The target is the glutathione peroxidase homolog BsaA from Staphylococcus epidermidis.

Target sequence: MSIYDIAVENYDGSTYLLKRYKGKVLIIVNTATNCTLNDQFNKLEMLYKKYHKYGLEILSFPCNDFNNQEPGLIKDIYRVYKYKFGITFPIHAKINVNGEHEHPLYTLLKCKQPGLFGSQIKWNFTKFVVDQQGNIVKRFLPCDNPNQMEKLIRQLLK

Starting minibinder sequence: SEIDEAIRLIVKRRKGRKAAREARKDDDAIRLIKELLKSGNPDLRAMGRAFLSELLQRARKSQ

Predicted starting complex, target first:
């Protein structure tokens, strides 16, 4: 199964297939506005601003799975992303990343990049990097600063 | 402590070349967990506890 065959839902309810991102490098991240790691929003936005014109996309997926740090309706969450954190990269509908109701995107990501501590997502701000051919090439821990991805991003965007 | 228990179980199972590769991964994991658990940041501590729980489950299962 290719990541490009997976459908995702935008914050506004509209759906699309990830195939629109063929030829792009992707960062896929599960996010939460009430997490103390939320300083990573600014670092992700800086990466996006720097590399978007060279083919980087950042796909954020609000997720309430960890300590209820992303509660409430997606409309309210979206406003926090846009106006408190100034996010300009795509913001999607809330999803689950583990368990019976996990989104198929995360089933694939976890299968291809199971990580050091088993495949399950362990916290907010787990990051996956996808190359221009749709290969999931690396998983970064929640505690990994987004700047640690920059070397890999540059290598992939050559 | 739970981290001490994980260390004891991991040391117990180290055998052969395949075990040596897993031992390196386990040592890296333990180091990170220790750092996370010592953090002043409650989310990093909670993440460290989640990582430790997984490591213990795997170590106990491979007994």
């Amino acid at each position: 199964m290719s990541i490009y065959d997976i459908a995702v839902e935008n914050y506004d309810g509209s759906t699309y297939l990830l195939k629109r991102y063929k030829g792009k490098v992707l960062i896929i991240v599960n996010t939460a506005t009430n997490c103390t790691l939320n300083d990573q929003f600014n670092k992700l936005e800086m990466l996006y601003k720097k590399y978007h014109k060279y083919g980087l996309e950042i796909l954020s997926f609000p997720c309430n799975d960890f300590n209820n740090q992303e509660p409430g309706l997606i409309k309210d969450i979206y406003r926090v992303y846009k106006y408190k954190f100034g996010i300009t990269f795509p913001i999607h509908a809330k999803i689950n990343v583990n368990g019976e109701h996990e989104h198929p995107l995360y089933t694939l990501l976890k299968c291809k990049q199971p990580g050091l501590f088993g495949s399950q997502i362990k916290w907010n701000f787990t990051k996956f990097v996808v190359d221009q051919q749709g290969n999931i090439v690396k998983r970064f821990l929640p505690c990994d600063n987004p700047n640690q991805m920059e070397k890999l991003i540059r290598q992939l965007l050559k | 402590s739970e981290i001490d228990e994980a260390i004891r179980l991991i040391v117990k199972r180290r055998k052969g070349r395949k075990a040596a590769r897993e031992a390196r991964k386990d040592d890296d994991a333990i180091r990170l967990i220790k750092e996370l658990l010592k953090s002043g940041n409650p989310d990093l501590r909670a993440m460290g506890r989640a990582f430790l729980s997984e490591l213990l489950q795997r170590a106990r299962k491979s007994q």

All structures and effects described here are computed predictions rather than measurements, and real binding may differ.

The first mutant changes binder Ile33 to Ala and Arg49 to Lys. Ile33, in helix 2, rests against target Phe117, while Arg49, in helix 3, has no stable partner on the target. The pair is predicted to be neutral, and the starting design remains the reference, the best design so far. The mutant cannot be placed reliably on the target, so its contacts are unknown.

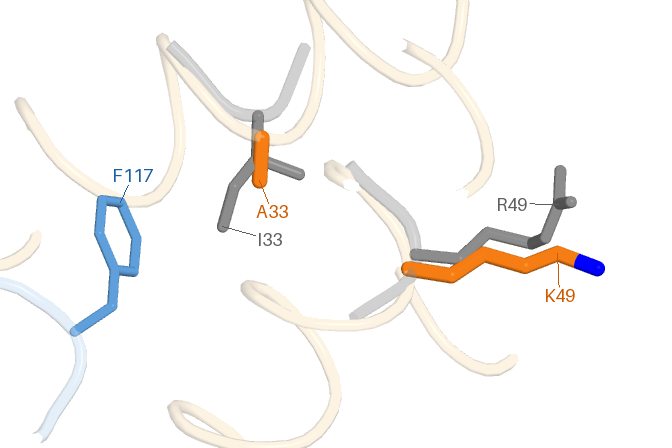
Ile33 to Ala and Arg49 to Lys with target Phe117, showing old side chains in gray, new ones in orange and target residues in blue. Each close-up shows one of several predicted models, with close polar atoms joined by dashes; the discussion ignores those that don't recur across predictions.

Ala29 to Met is combined with Met47 to Tyr. In helix 2, Ala29 touches target Leu116 and Phe117; in helix 3, Met47 lies against target Trp123, Pro142 and Cys143. Predicted affinity is essentially unchanged, but the binding mode is too uncertain to show whether the larger side chains fit.

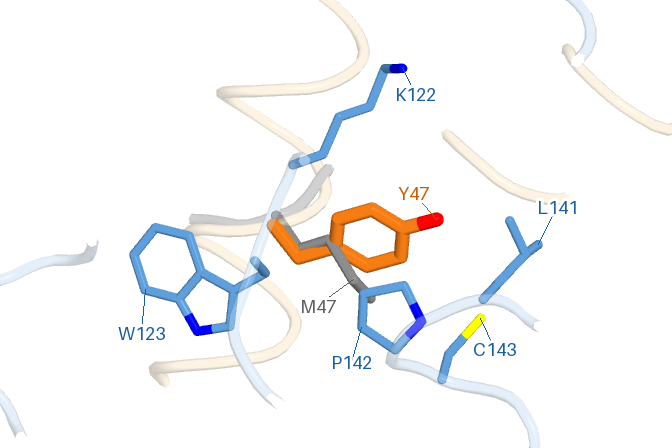
Met47 to Tyr, with target Lys122, Trp123, Leu141, Pro142 and Cys143.

Glu54 to Tyr replaces a helix 3 residue that touches target Phe117 and forms a salt bridge with target Lys122. The mutation is computed to be neutral. Without a reliable placement of the mutant, this says little about the value of the charge pair.

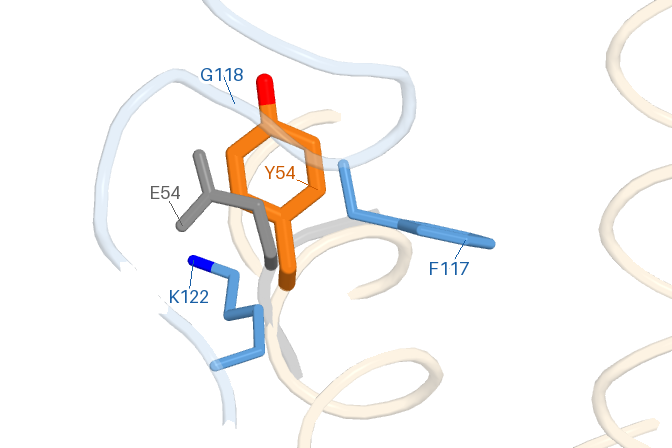
Glu54 to Tyr, with target Phe117, Gly118 and Lys122.

Also in helix 3, Phe51 to Met is paired with Ser53 to Glu. Phe51 contacts target Phe117, Lys122 and Leu141, whereas Ser53 makes no lasting contact. Predicted affinity increases greatly, and this mutant becomes the reference. Met51 keeps the same partners, and Glu53 stays off the target. Binder Asp43, Met47 and Glu54 gain contacts with target Leu37, Lys122 and Gly118, respectively. A flexible methionine may let the helix settle better than a rigid ring does, although this mutant alone cannot separate the two mutations.

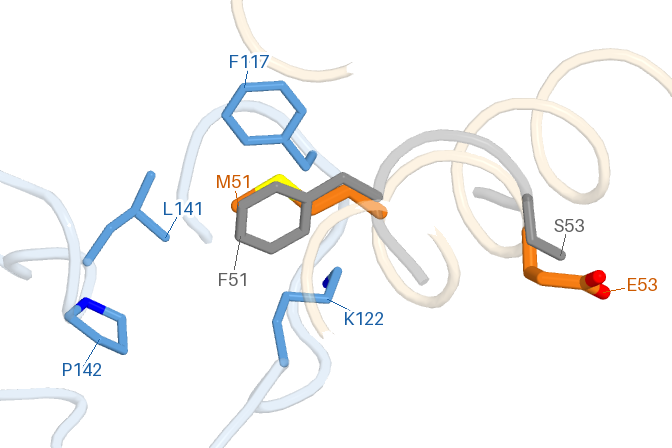
Phe51 to Met and Ser53 to Glu, with target Phe117, Lys122, Leu141 and Pro142.

The next mutant carries Leu44 to Phe and Met51 to Tyr. Leu44, early in helix 3, touches target Leu37, and Met51 sits among target Phe117, Lys122 and Leu141. The modelled interface deteriorates sharply. Phe44 still meets Leu37, but Tyr51 loses Leu141, binder Leu36 leaves target Cys143, and binder Asp43 no longer rests on target Cys35 and Leu37. The added bulk may shift the helix, with either ring contributing.

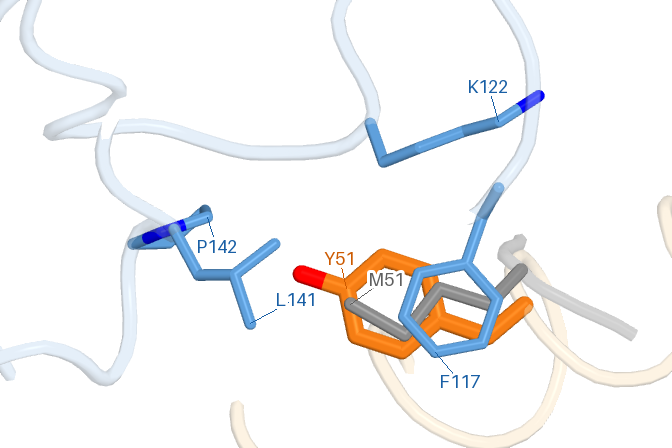
Met51 to Tyr, with target Phe117, Lys122, Leu141 and Pro142.

Met51 to Gln alters the same contact with target Phe117, Lys122 and Leu141, and comes with Leu56 to Tyr at a helix 3 position outside the interface. The combination is computed to be strongly unfavorable. Gln51 keeps Lys122 and hydrogen bonds to the backbone of target Leu116, while Tyr56 finds no partner. Phe117 loses binder residues 29, 32, 33 and 51 and meets binder Arg13 instead. A polar amide probably suits this hydrophobic patch poorly, even with a hydrogen bond.

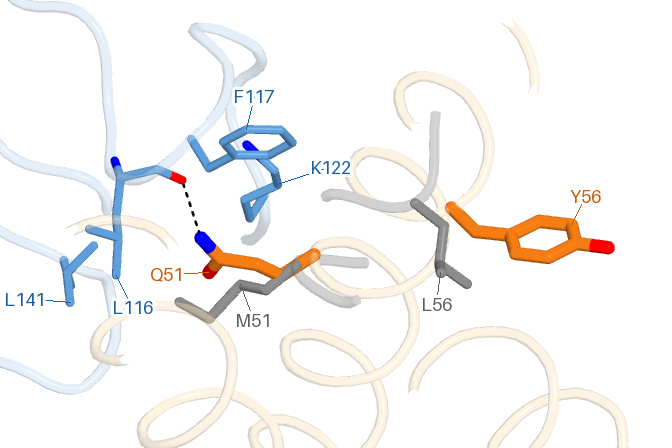
Met51 to Gln and Leu56 to Tyr, with target Leu116, Phe117, Lys122 and Leu141.

Met47 to Ile is then combined with Met51 to Tyr. Met47 spans target Lys122, Trp123, Pro142 and Cys143, one helical turn from where Met51 meets target Phe117, Lys122 and Leu141. Predicted affinity decreases slightly. Ile47 retains only Trp123 and Pro142, and Tyr51 again misses Leu141, suggesting less complete packing. The penalty is much milder than when Tyr51 accompanies Phe44, so tyrosine alone may not account for that earlier loss.

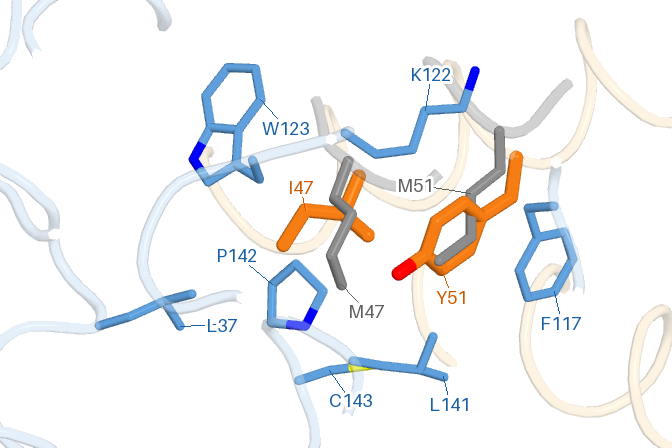
Met47 to Ile and Met51 to Tyr, with target Phe117, Lys122, Trp123, Leu141, Pro142 and Cys143.

Ala29 to Tyr and Leu44 to Phe enlarge binder residues that touch target Phe117 and Leu37, respectively. Together they are predicted to be neutral. Tyr29 adds target Leu116 and Phe44 adds target Cys143, while Phe117 exchanges binder Leu32, Ile33 and Met51 for Ile10, Arg13 and Asp26. The packing seems to be redistributed without net gain.

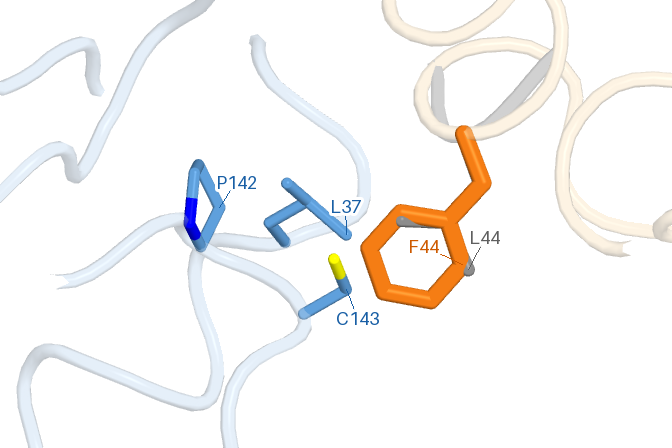
Leu44 to Phe, with target Leu37, Pro142 and Cys143.

Ala50 to Val modifies a helix 3 residue that only grazes target Lys122. The mutation is expected to enhance affinity slightly and is carried into the reference. Val50 lies against target Trp123, where its extra methyl groups plausibly cover more of the indole ring. Binder Arg58 gains target Phe117 as binder Leu32 loses it, and binder Glu54 gives up target Gly118 and a hydrogen bond to the target Ser119 backbone, which may limit the benefit.

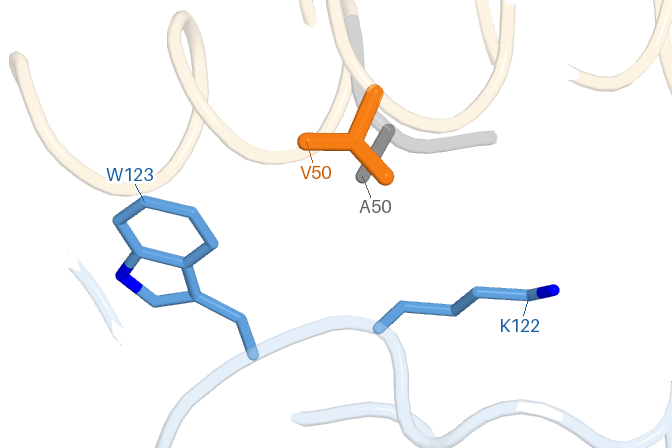
Ala50 to Val, with target Lys122 and Trp123.

Lys18 to Thr, in a binder loop, and Lys25 to Arg, in helix 2, replace residues with no persistent target contact. Predicted affinity stays about the same. Arg25 brushes target Leu116, binder Glu54 gains a hydrogen bond to target Gln120, and binder Leu36 loses target Cys143. Both mutated sites are probably too peripheral to matter much.

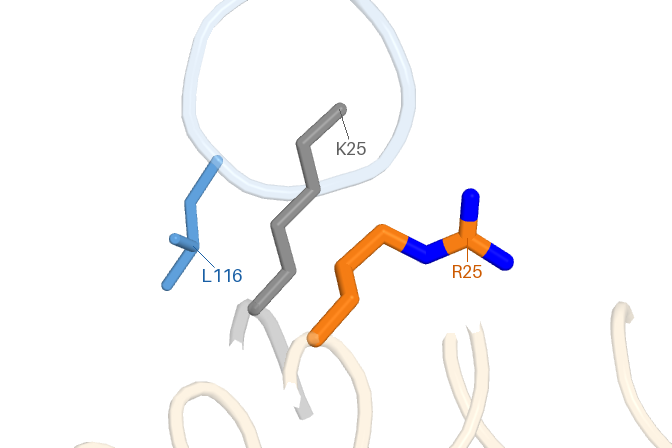
Lys25 to Arg, with target Leu116.

Leu32 to Ile is next paired with Asp43 to Tyr. Leu32, in helix 2, lightly touches target Leu116, Leu141 and Cys143. Asp43, near the start of helix 3, sits against target Cys35, Leu37 and Trp123 and hydrogen bonds to target Gln69, Trp123 and Thr36, including the threonine backbone. The pair is predicted to be highly deleterious, and no reliable complex emerges. The likely cause is that tyrosine cannot reproduce the hydrogen bonds of a compact carboxylate.

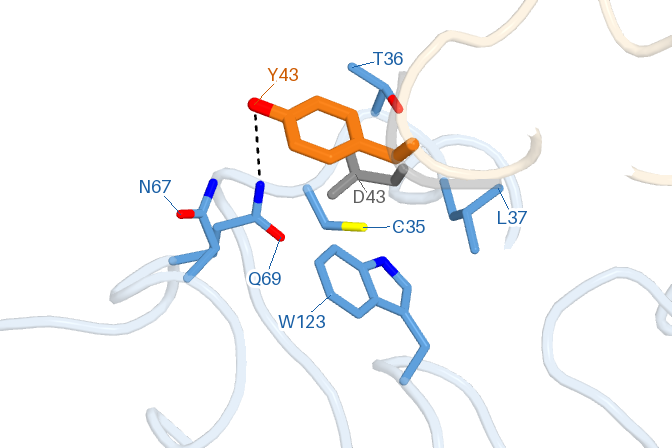
Asp43 to Tyr, with target Cys35, Thr36, Leu37, Asn67, Gln69 and Trp123.

Asp43 to Phe changes only this partner of target Thr36, Gln69 and Trp123. Predicted affinity decreases steeply, and the binder again lacks a dependable placement. A phenyl ring cannot replace the carboxylate as a hydrogen bond acceptor, which supports the inference that Asp43 anchors this end of the helix.

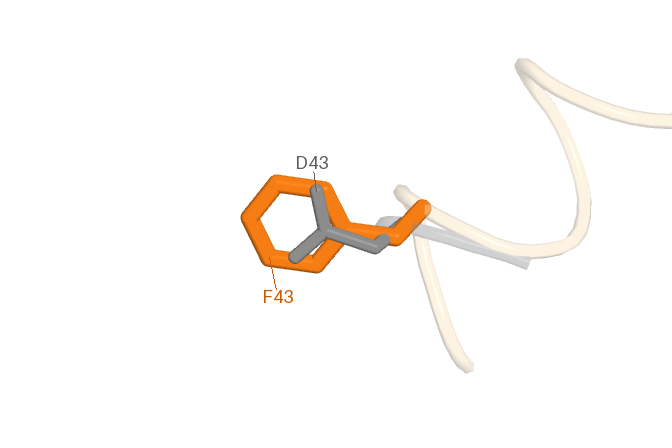
Asp43 to Phe, with the old binder overlaid on the new pose and no target residue near enough to draw.

Arg13 to Tyr, in helix 1, accompanies Lys25 to Arg; neither original residue engages the target steadily. The effect is computed to be neutral. Tyr13 remains unengaged and Arg25 rests on target Leu116, while target Phe117 gains binder Leu32 and loses binder Arg58. An added contact at the rim appears to count for little.

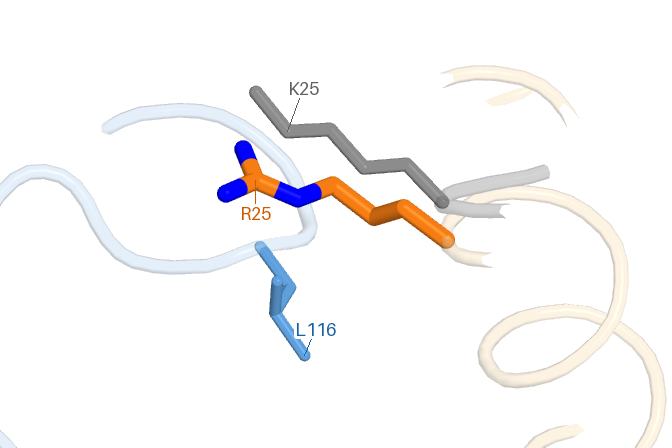
Lys25 to Arg, shown with target Leu116.

Pro42 to His and Arg58 to Val lie toward opposite ends of helix 3, where Pro42 touches target Thr36 and Arg58 touches target Phe117. Expected affinity hardly moves. His42 preserves the Thr36 contact, whereas the shorter Val58 scarcely reaches Phe117. Binder Glu54 trades packing on target Lys122 for contacts with target Gly118 and Ser119. Neither original side chain seems essential.

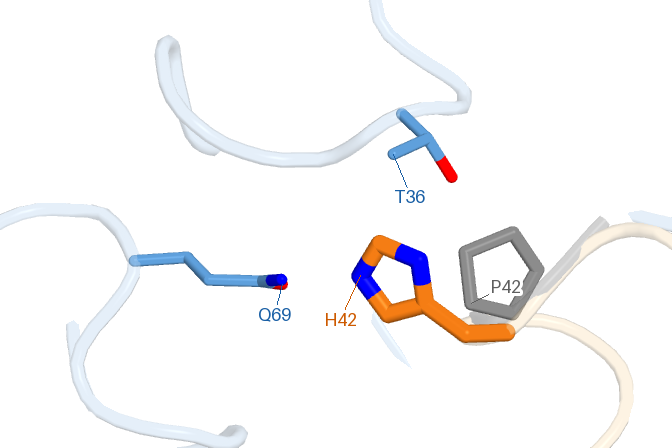
Pro42 to His, with target Thr36 and Gln69.

Met51 to Phe restores the starting residue at a position now touching target Phe117 and Lys122. The reversion is computed to be strongly unfavorable. Phe51 keeps both partners and adds target Leu141, but binder Asp43, Met47 and Val50 lose target Leu37, Lys122 and Trp123, respectively. The ring apparently gains local contact at the expense of the rest of the helix. Because Glu53 is retained, this points to Met51 as the main source of the earlier gain.

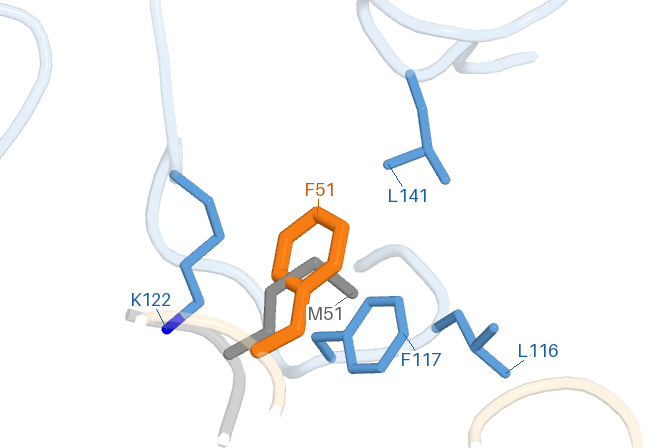
Met51 to Phe, with target Leu116, Phe117, Lys122 and Leu141.

Met47 to Ile, now alone, replaces the side chain spanning target Lys122, Trp123, Pro142 and Cys143. It is expected to reduce affinity. Ile47 again reaches only Trp123 and Pro142, while binder Val50 loses Trp123 and binder Met51 loses Lys122. Although hydrophobic, the branched isoleucine is probably too short to bridge these target loops.

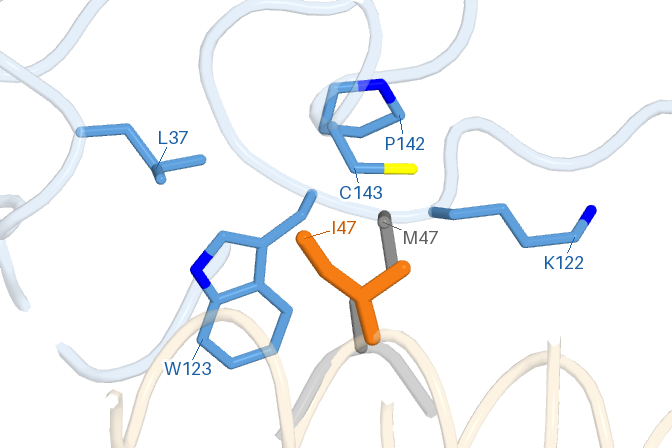
Met47 to Ile, with target Leu37, Lys122, Trp123, Pro142 and Cys143.

Ala29 to Ile and Glu54 to Leu affect binder residues that both touch target Phe117, with Glu54 also forming the salt bridge to target Lys122. The mutant is predicted to be neutral. Ile29 adds target Leu116, and Leu54 keeps Phe117 and Lys122 without the charge pair. Either the salt bridge contributes little or the extra hydrophobic contact compensates for it.

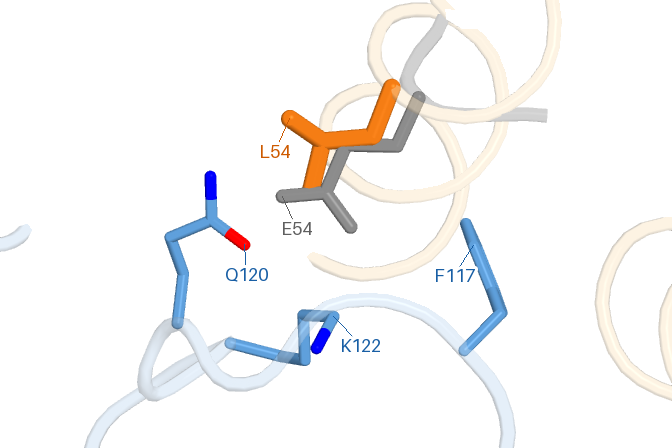
Glu54 to Leu, with target Phe117, Gln120 and Lys122.

Met47 to Trp places an indole where methionine meets target Lys122, Trp123, Pro142 and Cys143. The modelled interface deteriorates greatly. Trp47 retains all these partners and adds target Leu141, but binder Asp43 loses target Leu37 and its hydrogen bond to Trp123, and binder Leu36 leaves Cys143. The large ring seems to disturb its neighbors, including the polar anchor.

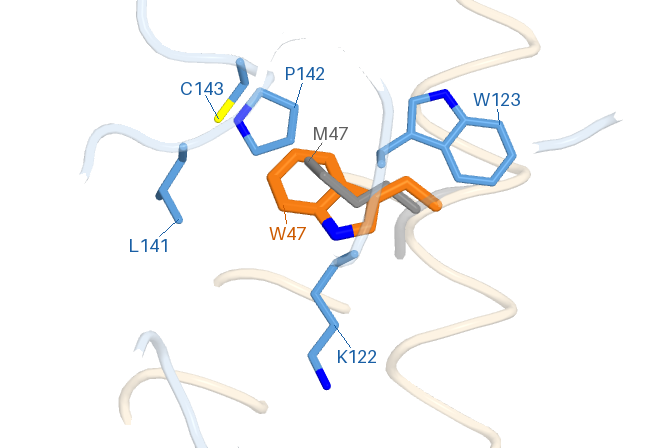
Met47 to Trp, with target Lys122, Trp123, Leu141, Pro142 and Cys143.

In helix 2, Ala29 to Gly is combined with Leu32 to Ile. Ala29 rests on target Phe117, and Leu32 skims target Leu116, Leu141 and Cys143. The pair is predicted to be beneficial, and the mutant becomes the reference. Gly29 has only faint contact with Leu116 and Phe117, as does Ile32 with Leu116 and Leu141, but binder Met51 now reaches Leu116. Less bulk may let this target loop settle against helix 3, although the contacts do not clearly explain the gain and neither mutation is isolated.

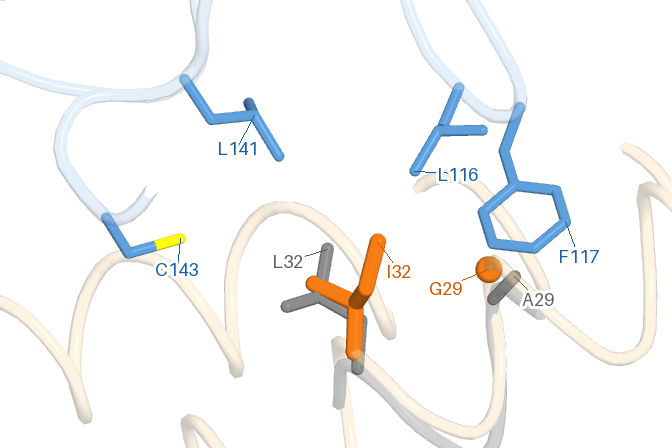
Leu32 to Ile and Ala29 to Gly, with target Leu116, Phe117, Leu141 and Cys143.

The best design overall thus carries Ala29 to Gly, Leu32 to Ile, Ala50 to Val, Phe51 to Met and Ser53 to Glu. It is computed to be far more favorable than the starting design, and its interface is modelled with moderate confidence.

Final sequence: SEIDEAIRLIVKRRKGRKAAREARKDDDGIRIIKELLKSGNPDLRAMGRVMLEELLQRARKSQ

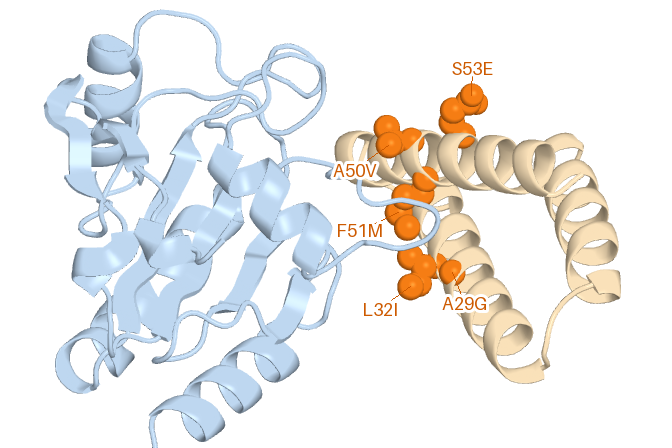
The final complex, with the target in pale blue, the binder in pale orange and side chains that differ from the start as orange spheres.

Against this site on BsaA, the predictions favor a helix laid across the target loops, carried chiefly by binder positions 43, 47 and 51. Aspartate at 43 supplies hydrogen bonds to target Thr36, Gln69 and Trp123. Long, flexible, hydrophobic methionines suit both 47, which bridges target Lys122 and Trp123 to Pro142 and Cys143, and 51, which meets target Leu116 and Lys122. Valine at 50 adds a small predicted benefit against Trp123. Around this core, binder Ile33, Leu55 and Arg58 cover target Phe117, and binder Gly29 and Ile32 are favored as a pair, while the salt bridge from binder Glu54 appears replaceable.

The predictions disfavor aromatic residues at 43, isoleucine or tryptophan at 47, and phenylalanine at 51. Tyrosine and glutamine at 51 are also suspect, though seen only alongside other mutations. Extra bulk at the rim brings no clear predicted gain, and in the core a larger side chain is best avoided when its new contacts come at the cost of those made by its neighbors.